Substitutions in an antibody Fv against the bacterial transcriptional regulator MntR

Target sequence: MENLSLSASMEDYLEAIFHIVAEKRVARGKDIAASLRVHKSSVTAALRNLAENKLINYAPYDVVTLTPQGAALAQDVVWRHEALLNFFVQVLTIEEHLAEEVACRMEHALPRLIGDRLILFCDFLEVCPLTGKKWILGFQHFCNGDLTQKNCEHCLSLCLEDVTKNGLEVG

Starting Fv, with heavy chain (HC) and light chain (LC) each numbered sequentially: VH: QVQLVQSGAEVKKPGASVKVSCKASGYNFTNSRINWVRQAPGQGLEWMGDINLTGRYKQYDKKFQGRVTMTRDTSISTAYMELSRLRSDDTAVYYCARLRSYSYHGSGADVWGQGTTVTVSS VL: DIQMTQSPSFLSASVGDRVTITCRASQGIEEYLAWYQQKPEKAPKRLIYAASKLQSGVPSRFSGSGSGTEFTLTISSLQPEDFATYYCQQTFLFSGTFGQGTKLEIK

Binding was never measured; all structures and outcomes here were computed predictions.

1. The first design made HC T54Y+Y104W+G106I and LC F92Y in the starting Fv, the initial reference. HC T54 had contacted target L85 and E96 and hydrogen-bonded to E100, and HC Y104 had rested on target W79 and R112; the others contributed little contact. Following these substitutions, predicted binding was greatly impaired. The complex could not be modelled reliably, so crowding by the larger side chains was only a possible cause.

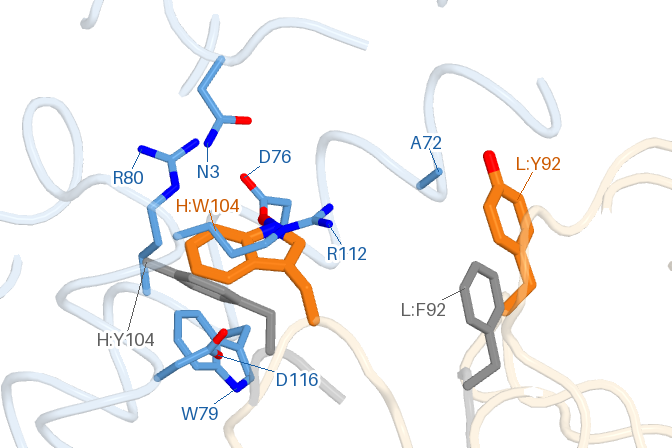
HC Y104W and LC F92Y near target A72, W79 and R112, with old side chains gray, new ones orange and target residues blue. Here and below, any dashes link polar atoms that lie close in one sampled model; the text follows the consensus of the predictions, so the two can differ.

2. HC R33E reversed the charge of a CDR-H1 residue that had formed a salt bridge with target E82. The prediction: likely a far poorer binder than the reference. No dependable binding geometry emerged, probably because attraction to E82 had become repulsion.

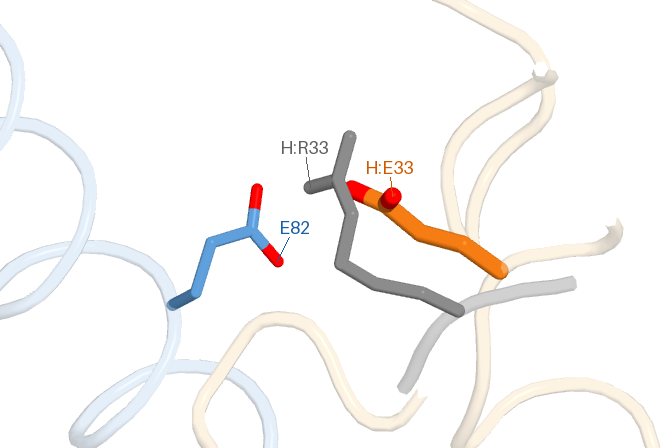
HC R33E beside target E82.

3. In HC N31S+K58R+S103K+A109L, the original residues had been loosely engaged at most: N31 with target N86, D123 and E126, K58 with target A22, and S103 with target I119. Should these substitutions be made, recognition was expected to improve greatly, and the design became the reference. HC R58 in CDR-H2 formed a salt bridge with target E23, whereas HC K103 only brushed target W79 and HC S31 and L109 had no lasting contact. Arginine's broad, charged tip pairing with E23 was the most plausible explanation, although it was not tested alone.

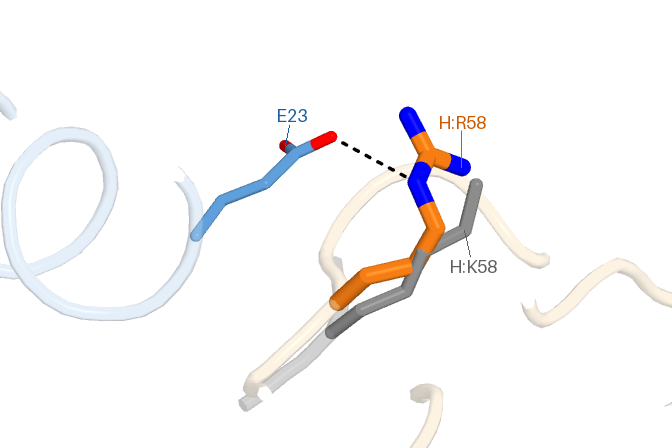
HC K58R beside target E23.

4. HC T30N+T54E+Y57V+S101D replaced T54, which had hydrogen-bonded to target E100, and Y57, which had lain against target H19. HC T30 and S101 had grazed a surface including target E126 and D123. Swapped into the reference, the set severely impaired predicted binding. The model gave no trustworthy placement, but adding carboxylates near target E96, E100 and D123 could have caused repulsion.

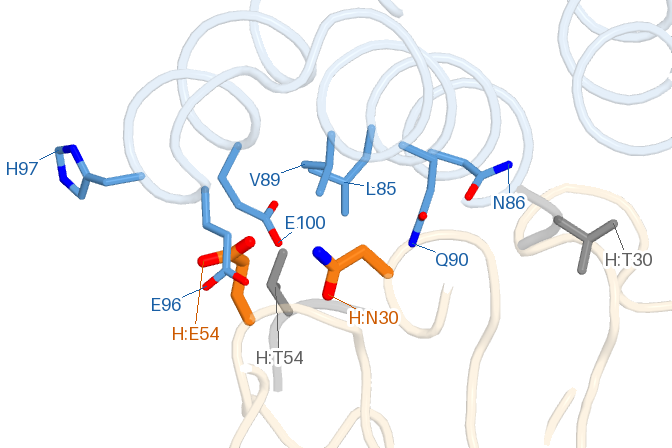
HC T54E+T30N laid onto the reference pose, near target L85, N86, E96 and E100.

5. HC T30Q+T54P+Y57W with LC L93I again altered the residues facing target E126, E100 and H19, along with a CDR-L3 leucine that had touched target Q75. Following these changes, the complex showed much weaker computed binding. Its arrangement remained uncertain. Proline lacks threonine's hydroxyl and may have distorted CDR-H2, but its effect could not be separated from the rest.

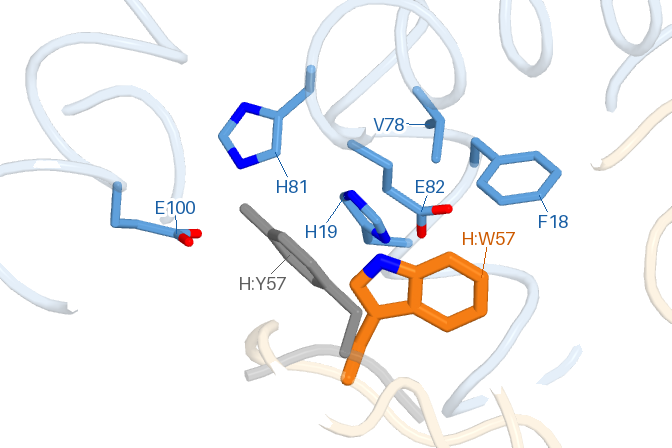
HC Y57W near target F18, H19 and H81.

6. LC Y32Q changed a CDR-L1 residue with no persistent target contact. The result was predicted to be on par with the reference, which was kept. Glutamine likewise stayed unengaged, suggesting that the interface did not need a ring here.

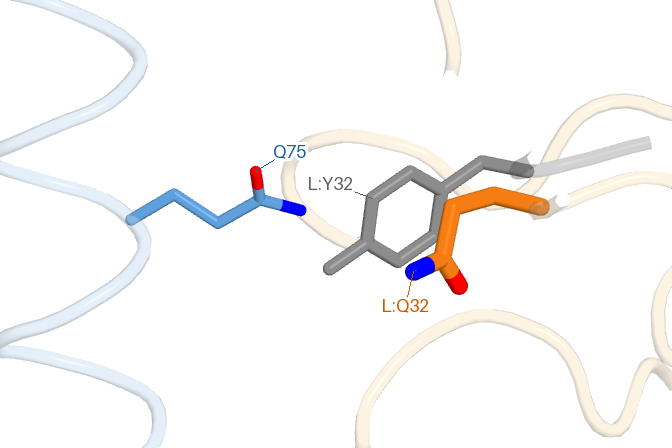
LC Y32Q near target Q75.

7. HC R33W+Y57Q+R100S with LC F94L replaced arginines that had formed salt bridges, R33 with target E82 and R100 with target D123 and E126. HC Y57 had touched target H19, and LC F94 target V78 and W79. Were this set introduced, recognition was predicted to deteriorate sharply. HC W33 and Q57 hydrogen-bonded to the same partners, HC S100 disengaged, and LC L94 contacted target F18 instead. Losing positive charge against an acidic surface was a likely contributor, consistent with design 2.

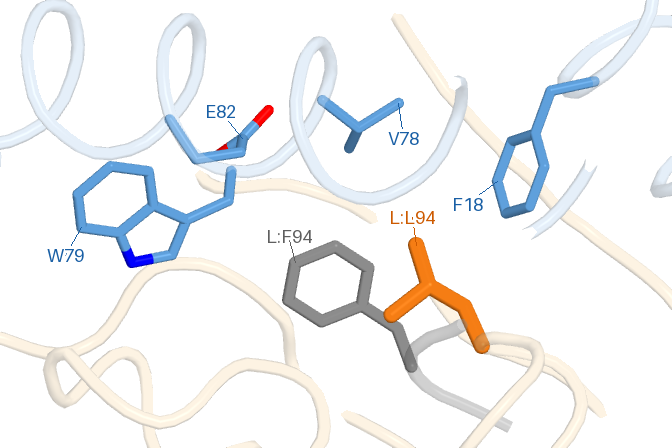
LC F94L near target F18, V78 and W79.

8. HC R56K exchanged a CDR-H2 arginine that had lain against target E100 and formed a salt bridge with it. Placed in the reference, it boosted predicted binding and was carried forward. Lysine still touched E100, without the salt bridge. Elsewhere, the HC N28 backbone gained a hydrogen bond to target Q90, and HC Y102 met target I119. The local contact did not explain the gain; the slimmer side chain may have let other loops settle better.

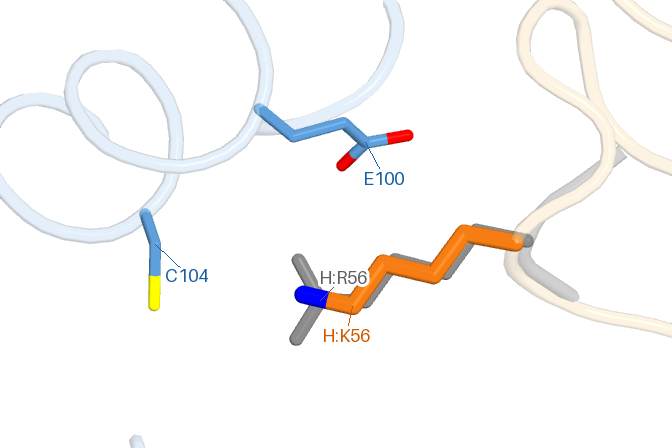
HC R56K near target E100 and C104.

9. HC S32V+R100G+H105Y was combined with LC F94I. HC S32 had hydrogen-bonded to target E82, HC R100 had paired with target D123 and E126, and HC H105 had skimmed target L120 and D123. LC F94 had covered target Q75, V78 and W79. Following these substitutions, modelled binding was essentially unchanged, and the reference stood. The hydrogen bond and salt bridges disappeared, but HC Y105 and L99 engaged target W79, while LC I94 added target F18 and a backbone hydrogen bond to Q75. These gains possibly offset the polar losses.

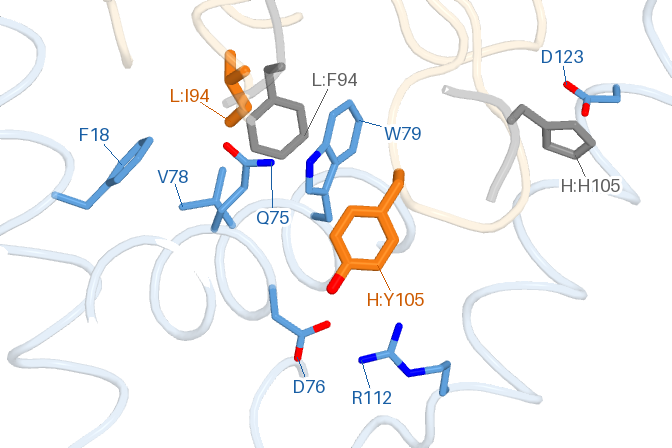
LC F94I and HC H105Y near target F18, Q75, V78 and W79.

10. Next came HC Y57R+S101G+Y102F with LC F92Y. In CDR-H3, S101 had hydrogen-bonded to target W79 and E82, and Y102 to target D123 while touching I119. HC Y57 had contacted target H19, and LC F92 had just reached target Q75. The forecast: likely a poorer binder than the reference. HC R57 retained its partner and LC Y92 engaged target A72 and Q75, but HC G101 and F102 made only marginal contact. Losing serine's hydrogen bonds and making the loop more flexible may have contributed.

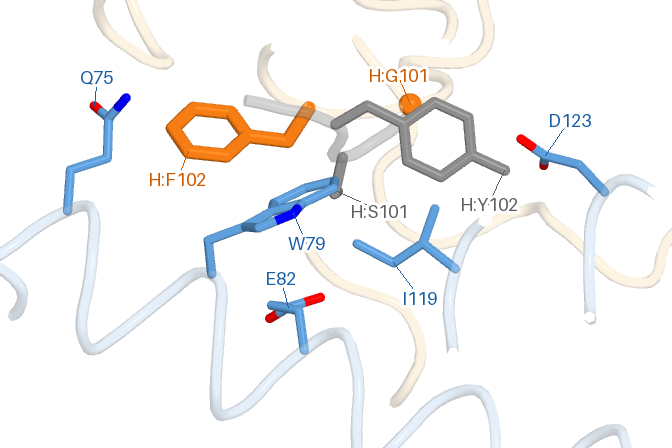
HC Y102F+S101G near target W79, E82, I119 and D123.

11. HC Y102W enlarged the ring that had touched target I119 and hydrogen-bonded to D123. Should it be made, recognition was expected to continue about unaltered, so the reference stayed. Tryptophan lay against target E82 and I119 without the D123 bond. The LC gained contacts while CDR-H1 lost some, perhaps an even trade.

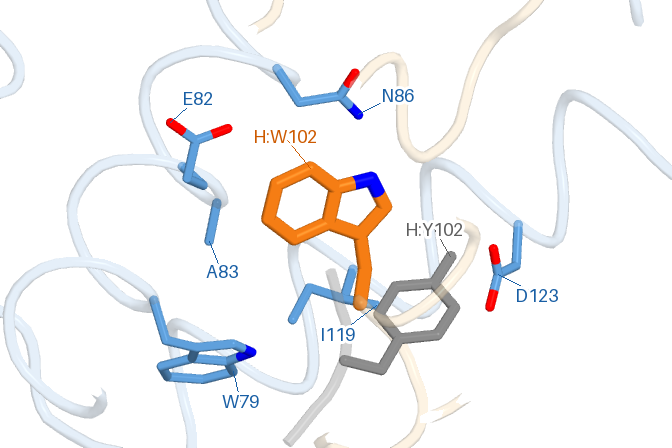
HC Y102W near target E82, I119 and D123.

12. HC Y102K put a flexible, charged side chain in place of the same tyrosine beside target I119 and D123. Swapped in, it did not appreciably alter predicted binding and was not retained. Lysine found no stable partner, which implied that the tyrosine's contacts were dispensable and that HC Y102F was probably not the main problem in design 10.

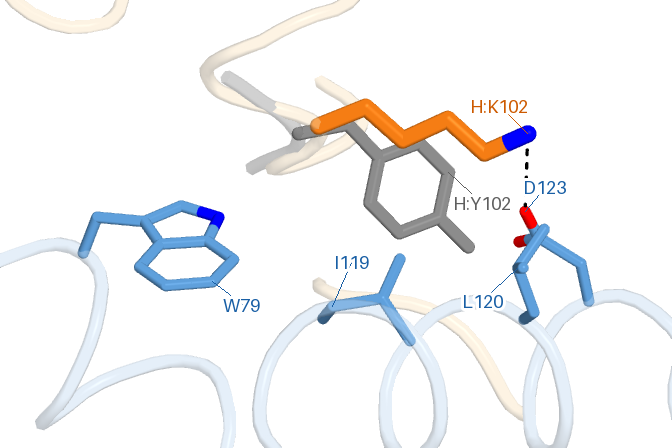
HC Y102K near target W79, I119 and D123.

13. HC N52K replaced a CDR-H2 asparagine that had hydrogen-bonded to target E100. Following this substitution, computed binding was drastically impaired, and the Fv could not be placed with confidence. Although lysine complements glutamate in charge, this site probably lacked room for so long a side chain.

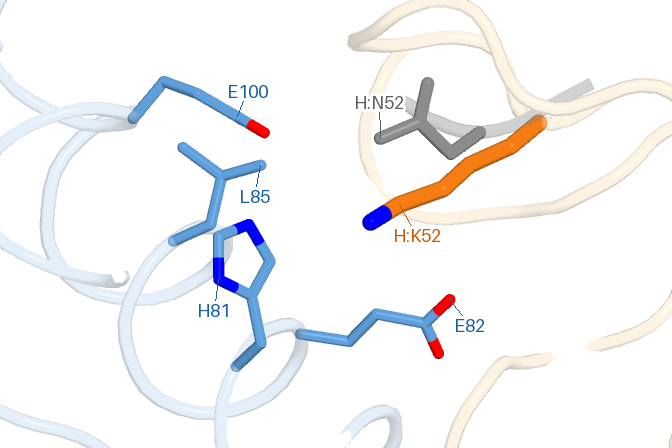
HC N52K near target H81, E82, L85 and E100.

14. HC Y27R+F29G+Y57T+Y104D removed aromatic rings. In CDR-H1, Y27 and F29 had together covered target C122, L125, E126, G132, K133 and I136. HC Y57 had touched target H19, and HC Y104 target R112 and D116. The design was predicted to be a much poorer binder than the reference. The Fv shifted: HC G29 lost contact, HC R27 kept only target K133, and HC D104 scarcely reached its former partners, though HC T57 still met target H19. Uncovering the largely hydrophobic patch beneath CDR-H1 was one plausible cause.

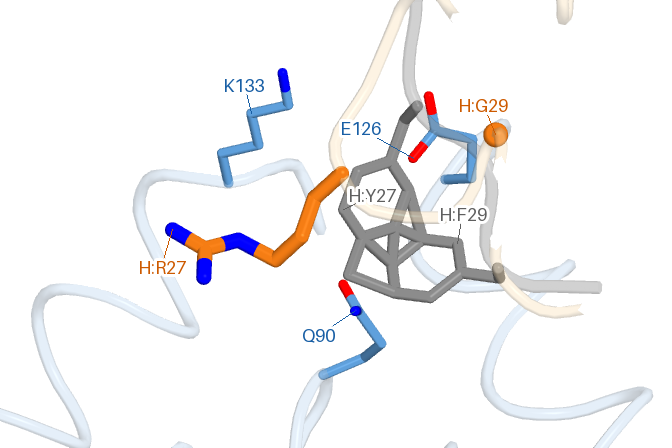
HC F29G+Y27R near target Q90, E126 and K133, with the old binder laid onto the new pose.

15. HC L53A shortened a CDR-H2 leucine that had nestled among target L85, N86, V89 and Q90. Were it made, recognition was expected to deteriorate greatly. Alanine no longer held onto that helical surface, and HC Y27 lost contact with target K133 and I136. The leucine therefore appeared to be a hydrophobic anchor that also helped position CDR-H1.

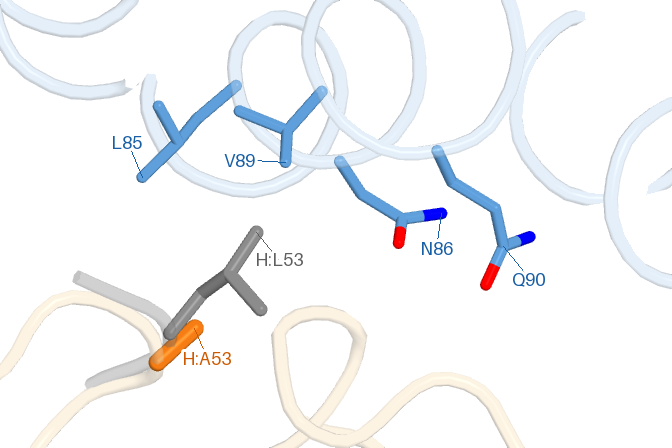
HC L53A near target L85, N86, V89 and Q90.

16. HC Y27P+N28Q+R58Y was paired with LC L93P. HC Y27 had rested on target G132, K133 and I136, the HC N28 backbone had bonded to target Q90, HC R58 had paired with target E23, and LC L93 had touched target Q75. Introduced into the reference, these changes strongly impaired predicted binding. HC P27 disengaged, HC Q28 lost the bond, and HC Y58 exchanged the salt bridge for a hydrogen bond, while LC P93 added target F18. HC F29 and T30 also lost contacts, suggesting a disturbed CDR-H1, possibly compounded by the missing charge.

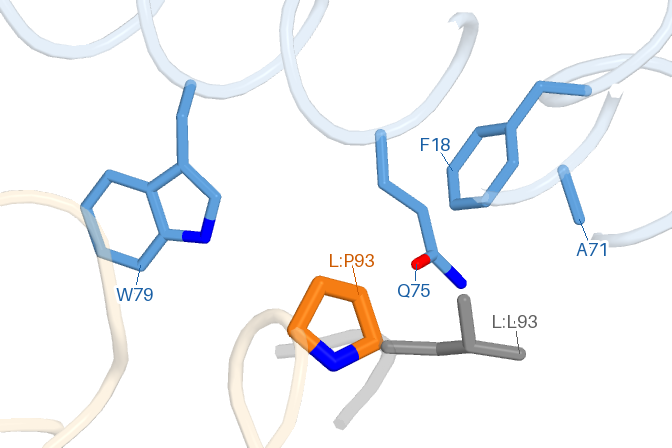
LC L93P near target F18 and Q75.

The best design overall was design 8, carrying HC N31S+R56K+K58R+S103K+A109L and an unchanged LC. It was predicted to bind far better than the starting Fv, with moderate confidence in the modelled interface.

Its sequence: VH: QVQLVQSGAEVKKPGASVKVSCKASGYNFTSSRINWVRQAPGQGLEWMGDINLTGKYRQYDKKFQGRVTMTRDTSISTAYMELSRLRSDDTAVYYCARLRSYKYHGSGLDVWGQGTTVTVSS VL: DIQMTQSPSFLSASVGDRVTITCRASQGIEEYLAWYQQKPEKAPKRLIYAASKLQSGVPSRFSGSGSGTEFTLTISSLQPEDFATYYCQQTFLFSGTFGQGTKLEIK

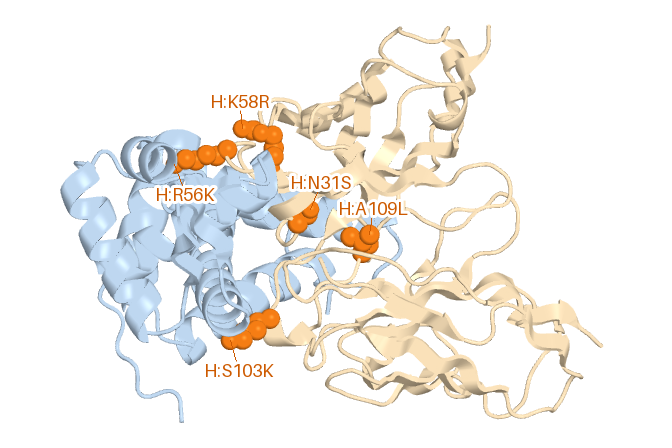
The whole final complex, with the target pale blue, the binder pale orange and side chains that differ from the start as orange spheres.

The predictions favored an HC-dominated interface combining hydrophobic anchors with partners for MntR's acidic residues. Single substitutions gave the clearest evidence: a positive side chain at HC 33 for target E82, a compact polar one at HC 52 for target E100, a substantial hydrophobic one at HC 53 against target L85 and V89, and lysine over arginine at HC 56.

Grouped substitutions pointed less firmly to aromatic rings at HC 27 and 29 around target L125 and I136, threonine at HC 54 for target E100, arginine at HC 58 for target E23, and serine at HC 101 for target E82. HC Y57 and Y104 were changed only in groups that fared worse, leaving their own roles unresolved. HC 102 and LC 32 tolerated change, as did HC R100 and LC F94 in a combination that added packing on target W79.

The predictions argued against placing acids opposite the target's acidic patches, trimming the hydrophobic anchors, putting a long lysine at HC 52 and, more tentatively, introducing proline into CDR-H1 or CDR-H2.